Engineer: How does a binder grip a site where small alanines and a glycine lie between bulky hydrophobic side chains and charged ones? The target is a bacterial quinol monooxygenase, and the design is a 64-residue minibinder.

Target sequence: MIHVVATVELNPGTREAFLAEFNKLVPTVLAEVGCVSYTPTIDFEPAIPGQTAMGPDRVVVVEQWQSIENLAAHGAAPHMKAYRQAVKPYVRGMELRILQAA

Starting binder: NNLSKEDQKTAKKVRKQLKELKKYAESEEGDDFHTEINASILVTIAKRIGAKELMYEIIKAFYN

This is the structural model for those sequences.
Amino acid sequence: MIHVVATVELNPGTREAFLAEFNKLVPTVLAEVGCVSYTPTIDFEPAIPGQTAMGPDRVVVVEQWQSIENLAAHGAAPHMKAYRQAVKPYVRGMELRILQAA
Amino acid sequence: NNLSKEDQKTAKKVRKQLKELKKYAESEEGDDFHTEINASILVTIAKRIGAKELMYEIIKAFYN
């Protein structure tokens, strides 16, 4: 089981447009071999004191893949290339963590 | 023979993915972040199965 946390930094005011494109992608990714979960997330409302908020210009994508090979195929998939092009005007930066159970 | 049948199958998939990653990197849509991450994942898989020539092929494609 591979866990992925992708933090997407967005240009100000573009999160709704980004999520519209992202939500179009989700069913296709969920159908990929080895995709267990693929979920865009934002801050929980109401705000919980004591945690660091992501803010309005971030989306954190939480993913689970059966294997690192499945994740590699995902990264190379044509629908991922199309998605990256579609969201390019909105995305300012990205961080990726590829994780396994301790 | 230095690769199992299953690892040979994995290496074949990595070579296909390497071809697609090169096209992405050379395209107007390509960006350094996705290219570097995906290349690093392919290197990691090649290293894990002991496919040294494949590992060096990926490194040459993106790091030379």

Analyst: It has to match both shape and polarity across the target's helices and strands. All structures and outcomes here are computed predictions, unconfirmed by experiment. Each step is compared with the parent sequence, the best design so far.

Engineer: Binder loop residue Glu28 grazes target Lys88. How does Glu28Gln affect the bound state?

Analyst: Its predicted stability is about the same, so the parent stays. Gln28 also grazes Lys88, suggesting the charge matters little.

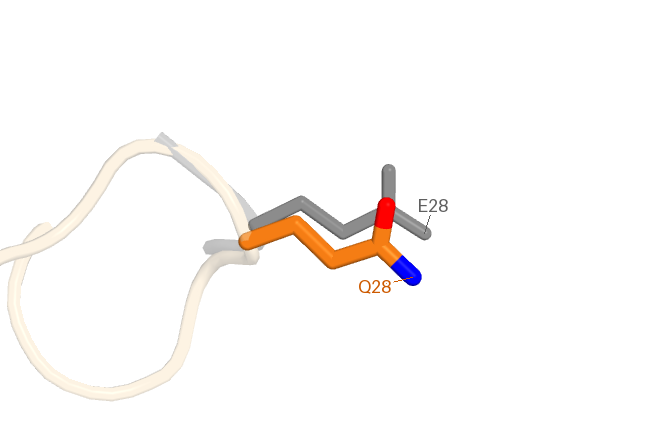
Glu28Gln, with the old side chain gray and the new one orange; target residues, blue in other close-ups, are too distant to draw. Each close-up shows one of several predicted models, with close polar atoms joined by dashes; the text goes by what most predictions agree on, which may be fewer bonds.

Engineer: Phe33, on binder helix 2, rests against target Met94 and Glu95. How does Phe33Glu change binding?

Analyst: It erodes predicted binding. No reliable pose emerges; a carboxylate probably cannot replace the ring's packing against the strand.

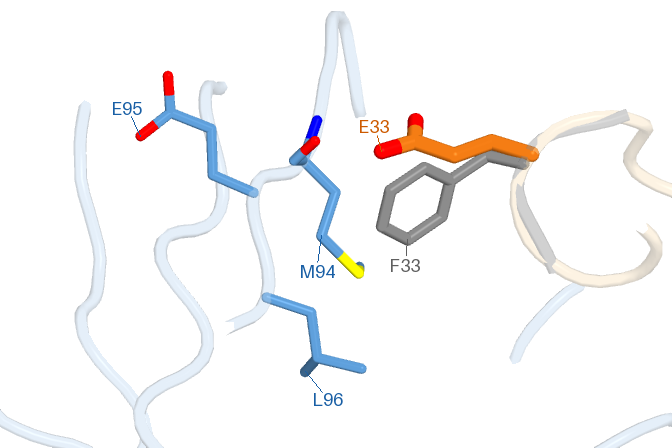
Phe33Glu laid onto the parent pose, with target Met94, Glu95 and Leu96.

Engineer: Binder loop residue Glu29 contacts target Gln85. Would Glu29Gln raise or lower binding?

Analyst: Neither is expected, and the parent stays. The charge may be dispensable, though the binder's placement becomes uncertain.

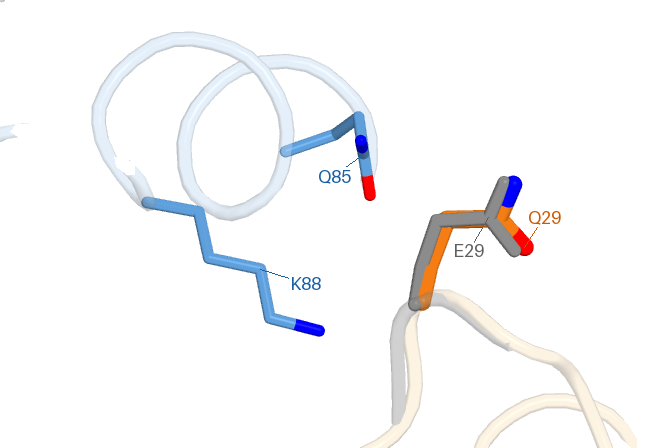
Glu29Gln with target Gln85 and Lys88.

Engineer: At that same contact, give me a call on Glu29Ile: keep, cut or indifferent?

Analyst: Cut; predicted binding worsens. The pose is unresolved, but a branched hydrophobic residue may suit this loop and its polar neighbour poorly.

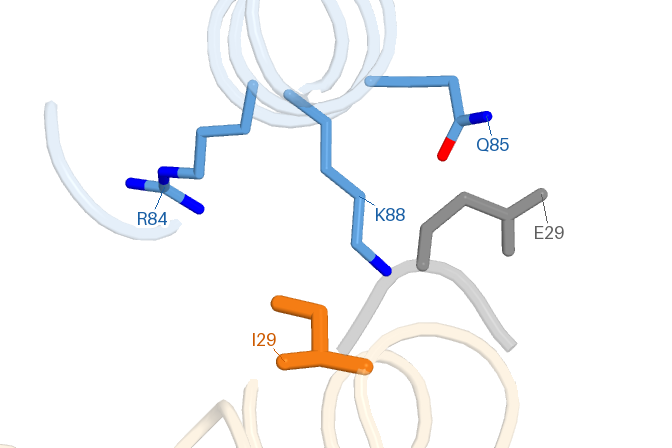
Glu29Ile laid onto the parent pose, with target Arg84, Gln85 and Lys88.

Engineer: Tyr24, on binder helix 1, lies against target Lys81 and Arg84. Does Tyr24Arg enhance binding?

Analyst: No, modelled binding diminishes, with no dependable pose. Adding positive charge beside two basic residues is plausibly repulsive.

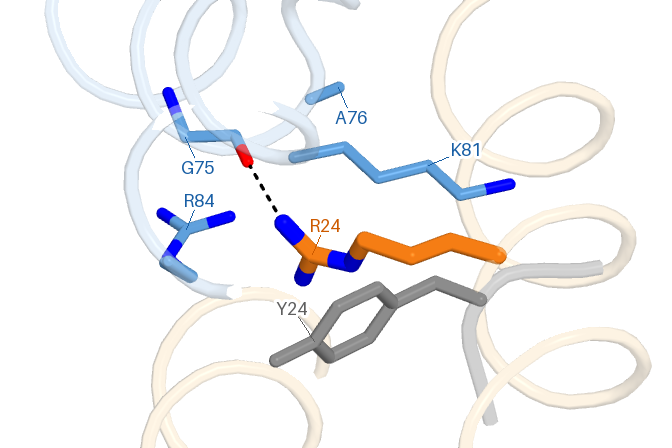
Tyr24Arg with target Gly75, Ala76, Lys81 and Arg84.

Engineer: Gln17, also on helix 1, touches target Ala72 and Ala76. Does the design bind better with Gln17Tyr?

Analyst: Yes, it is predicted to, and this becomes the parent. Tyr17 keeps both contacts and adds target Ala73, probably because a broad ring covers small methyl groups well. The gain comes despite binder Arg48 losing its salt bridge to target Glu69.

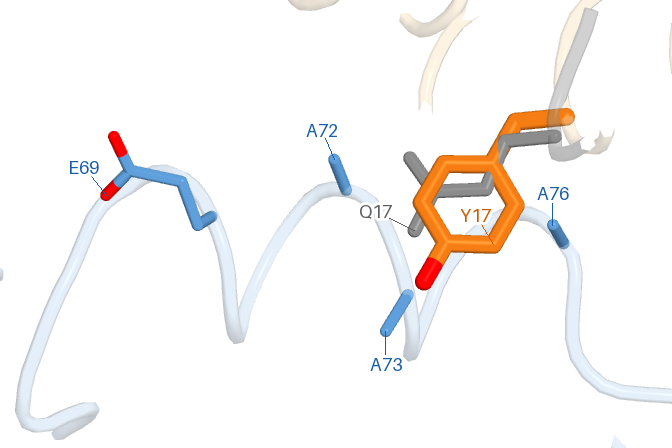
Gln17Tyr with target Glu69, Ala72, Ala73 and Ala76.

Engineer: Back at the loop contact with target Gln85, what does Glu29Arg do to the bound state?

Analyst: It greatly destabilises the modelled complex, leaving no clear pose. Repulsion from target Lys88 is one possible cause.

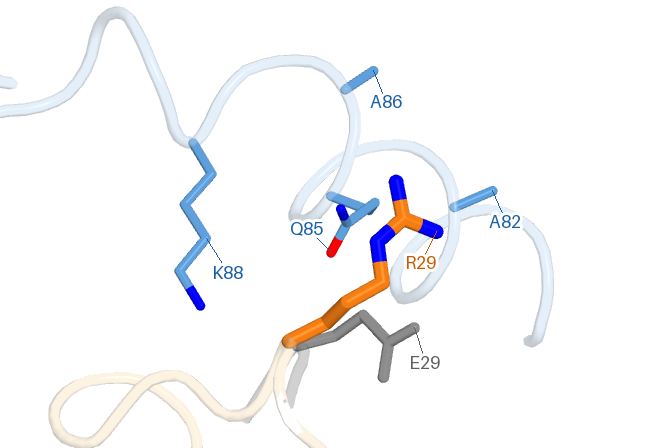
Glu29Arg laid onto the parent pose, with target Ala82, Gln85, Ala86 and Lys88.

Engineer: Binder Phe33 still meets target Met94 and Glu95. How does Phe33Glu affect this parent?

Analyst: It sharply erodes predicted binding, and placement is again uncertain. The binder's new Tyr17 apparently cannot compensate for losing this ring.

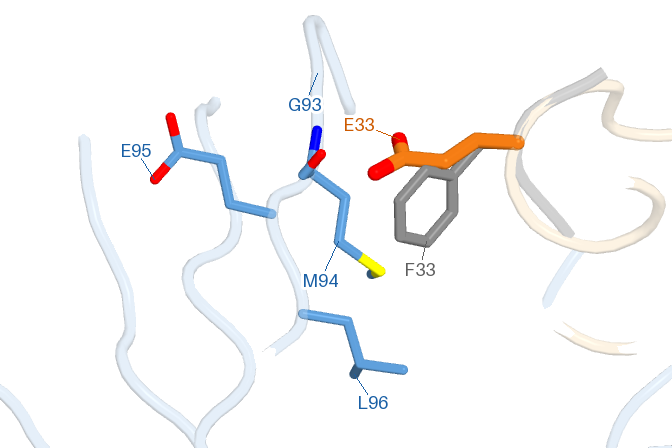
Phe33Glu laid onto the parent pose, with target Gly93, Met94, Glu95 and Leu96.

Engineer: Binder Tyr17 covers the target alanines, Glu28 grazes target Lys88, and Ile45 on helix 2 contacts target Ile68 and Glu69. Would Tyr17Gly/Glu28Ser/Ile45Met raise or lower binding?

Analyst: Lower it greatly, by prediction, with no trustworthy pose. Glycine removes the ring and may loosen the helix, but the mutations' effects cannot be separated.

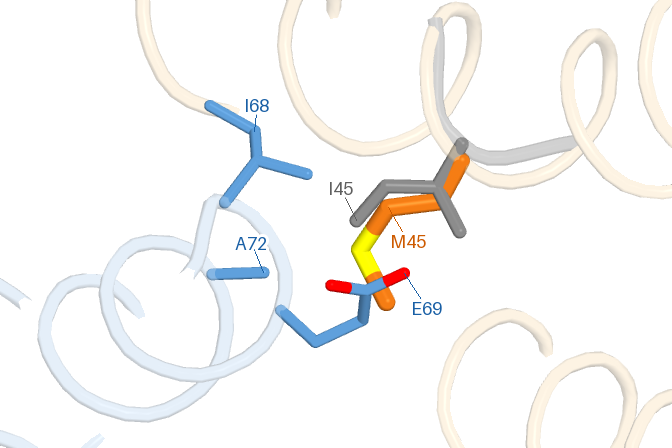
Ile45Met laid onto the parent pose, with target Ile68, Glu69 and Ala72.

Engineer: Tyr17Leu/Glu29Asp/Arg48His changes the contacts with the target's alanines and Gln85, plus a helix 2 arginine that brushes target Ile68 and Glu69. Keep, cut or indifferent?

Analyst: Cut; computed binding worsens and the pose is uncertain. Shorter side chains may reach their partners less well, though none can be blamed individually.

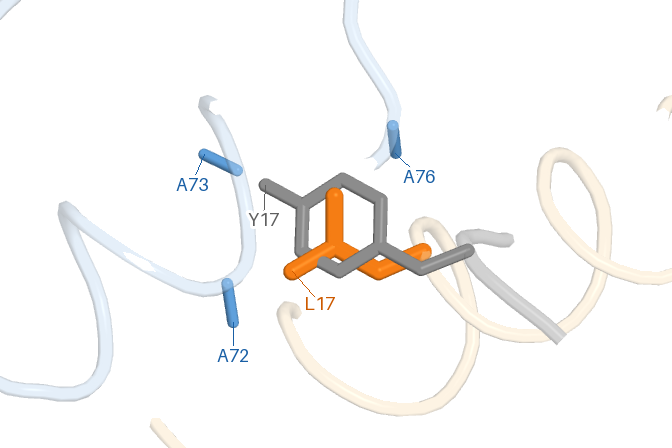
Tyr17Leu with target Ala72, Ala73 and Ala76.

Engineer: Binder Tyr24 meets target Lys81 and Arg84. On helix 2, Asn38 touches target Gly75, while Ile41 nestles among target Ile68, Leu71, Ala72 and Ile98. Is binding enhanced by Tyr24Gln/Asn38His/Ile41Phe?

Analyst: No, predicted binding is diminished. The binder adopts a different pose, where none of the new residues holds a consistent contact. Phenylalanine may crowd the isoleucine's niche, but the other mutations could contribute.

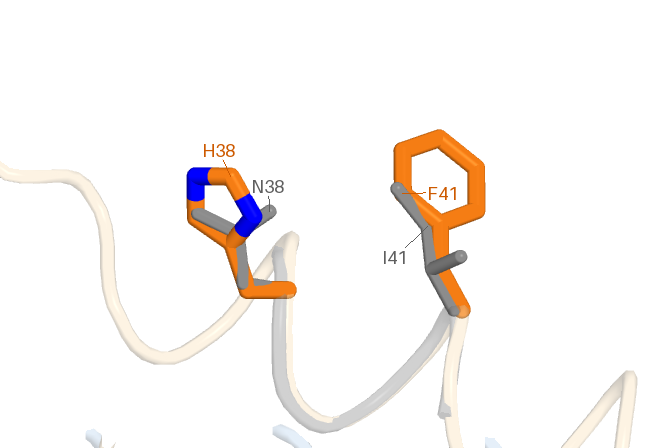
Ile41Phe and Asn38His, with the old binder laid onto the new pose and no target residue near enough to draw.

Engineer: Does the design bind better with Asn38Met alone, at the contact with target Gly75?

Analyst: Yes, far better in the prediction, making it the parent. Met38 spans target Ala72, Gly75 and Ala76; a flexible, nonpolar chain probably fits this shallow surface well. Binder Tyr24 trades packing against target Arg84 for a hydrogen bond to it, and binder His34 now touches target Gly75 and hydrogen-bonds to its backbone.

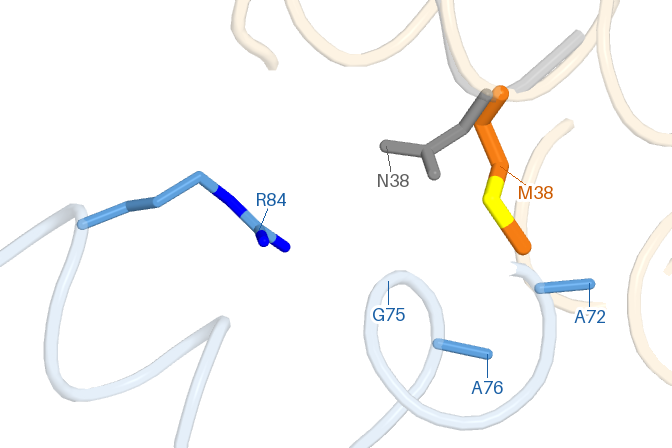
Asn38Met with target Ala72, Gly75, Ala76 and Arg84.

Engineer: That helix 2 histidine also leans on target Arg84 and hydrogen-bonds to it. How does His34Phe affect the bound state?

Analyst: It is predicted to destabilise it. Phe34 still contacts Gly75 and Arg84 but makes neither hydrogen bond, which likely explains the loss. Binder Tyr24 also loses contact with target Lys81.

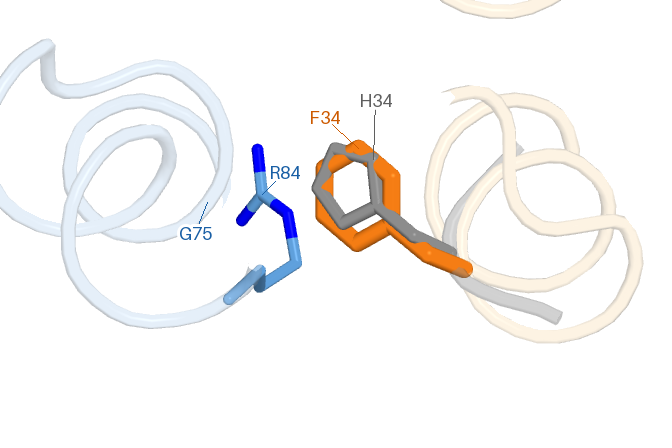
His34Phe with target Gly75 and Arg84.

Engineer: Glu29Lys/Phe33Tyr/His34Tyr alters the residues facing target Gln85, Met94 and Glu95, and Gly75 and Arg84. How does binding change?

Analyst: Modelled binding falls steeply, without a reliable pose. Charge reversal in the loop or crowding by the tyrosines could be responsible; this step isolates neither.

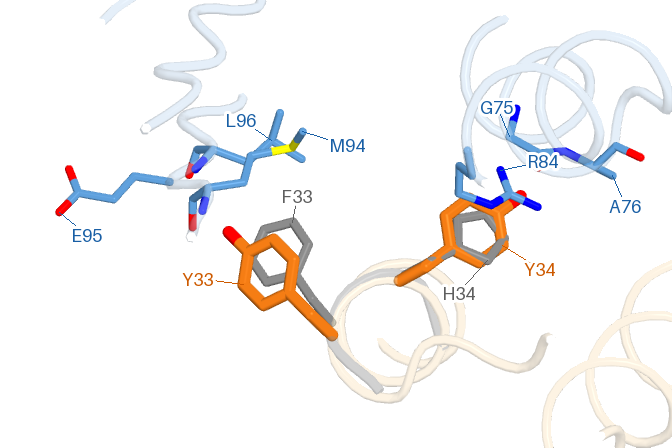
His34Tyr and Phe33Tyr laid onto the parent pose, with target Gly75, Ala76, Arg84, Met94, Glu95 and Leu96.

Engineer: Lys5, early in binder helix 1, has no lasting target contact. Would Lys5Pro raise or lower binding?

Analyst: Neither is expected, so the parent stays. Pro5 is also off the interface, and helix starts often tolerate proline. Binder Arg48 regains its salt bridge to target Glu69, without evident benefit.

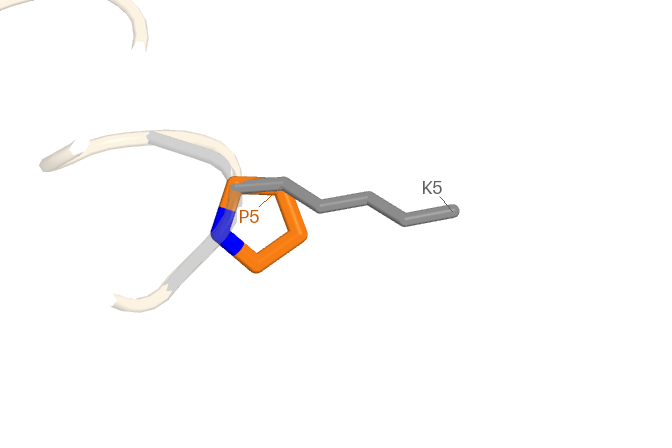
Lys5Pro, with no target residue near enough to draw.

Engineer: Glu26, on the same helix, also lacks a regular target partner. Keep, cut or indifferent on Glu26Lys?

Analyst: Indifferent; predicted binding is flat and the parent stays. Lys26 finds no partner either, which probably explains the tolerance.

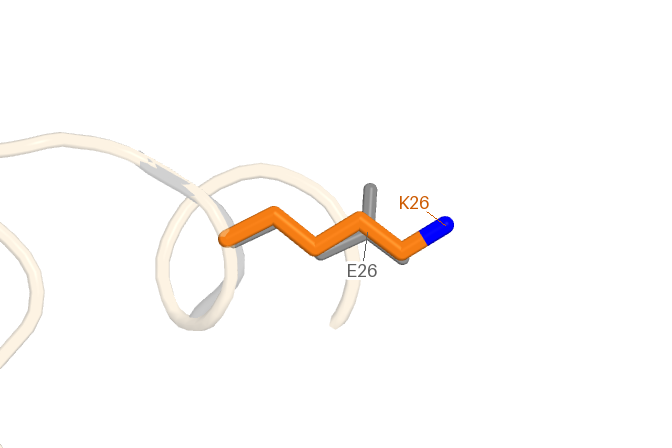
Glu26Lys, with no target residue close enough to show.

Engineer: Binder Glu28 grazes target Lys88, Ile37 on helix 2 presses against target Leu96, and Tyr56 on helix 3 has no stable target contact. Does Glu28Pro/Ile37Thr/Tyr56Lys enhance binding?

Analyst: Yes, predicted binding improves, and all three carry forward. Pro28 still grazes Lys88, Thr37 only brushes Leu96, and Lys56 stays off the interface. Binder His34 loses its hydrogen bond to the target Gly75 backbone. These contacts don't explain the gain; proline might stiffen the loop, but no mutation can take individual credit.

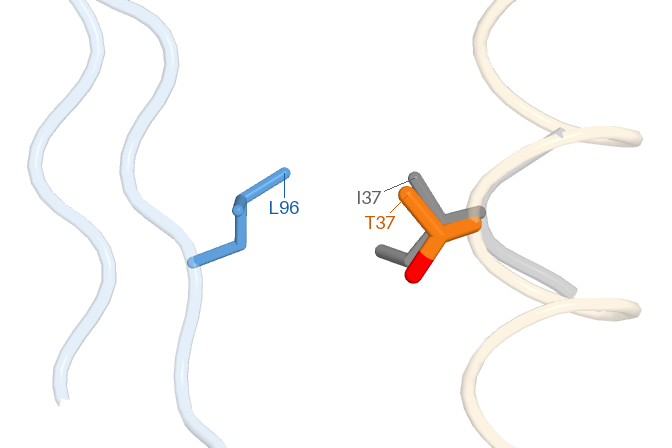
Ile37Thr with target Leu96.

Engineer: Binder His34 still touches target Gly75 and Arg84, hydrogen-bonding to the latter. Does this parent bind better with His34Phe?

Analyst: No, far worse by prediction. Phe34 preserves the packing, but both this position and binder Tyr24 lose their hydrogen bonds to Arg84. That again suggests packing alone is insufficient here.

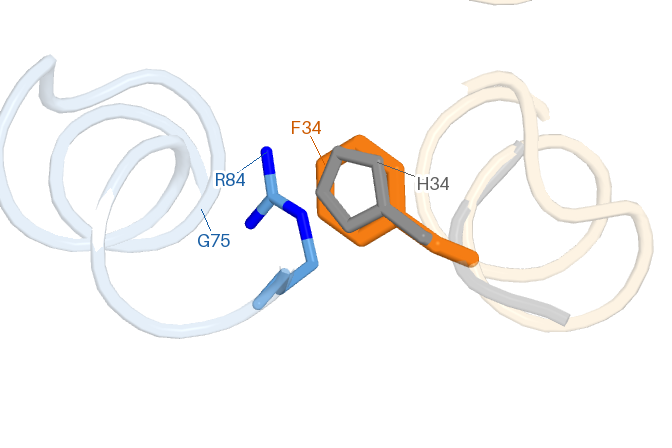
His34Phe with target Gly75 and Arg84.

Engineer: Which design comes out best overall?

Analyst: The one carrying Gln17Tyr/Glu28Pro/Ile37Thr/Asn38Met/Tyr56Lys. Its predicted binding is far better than the starting design's, and its interface is modelled with confidence.

Final binder: NNLSKEDQKTAKKVRKYLKELKKYAESPEGDDFHTETMASILVTIAKRIGAKELMKEIIKAFYN

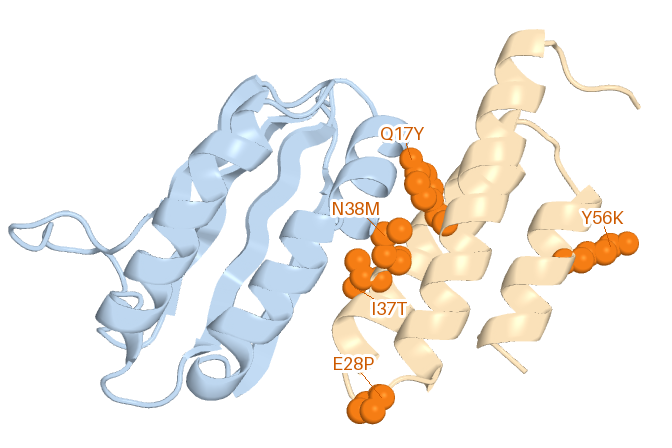
The whole final complex, with the target pale blue, the binder pale orange and side chains that differ from the start as orange spheres.

Engineer: What does this target want from a binder?

Analyst: The predictions favor covering the target's alanine and glycine patch with tyrosine at binder position 17 and methionine at 38, each a gain on its own. They also favor hydrogen-bonding rings, binder Tyr24 and His34, around target Arg84. Binder Phe33 supplies an aromatic face for target Met94 and Glu95. Binder Ile41 and Ile45 cover the area around target Ile68, though they change only in combinations, so their requirements are less certain. Binder position 29 accepts glutamate or glutamine beside target Gln85, with a clearer pose for glutamate.

They disfavor glutamate at binder position 33, phenylalanine at 34, isoleucine at 29, and arginine at 24 or 29, near the target's basic residues.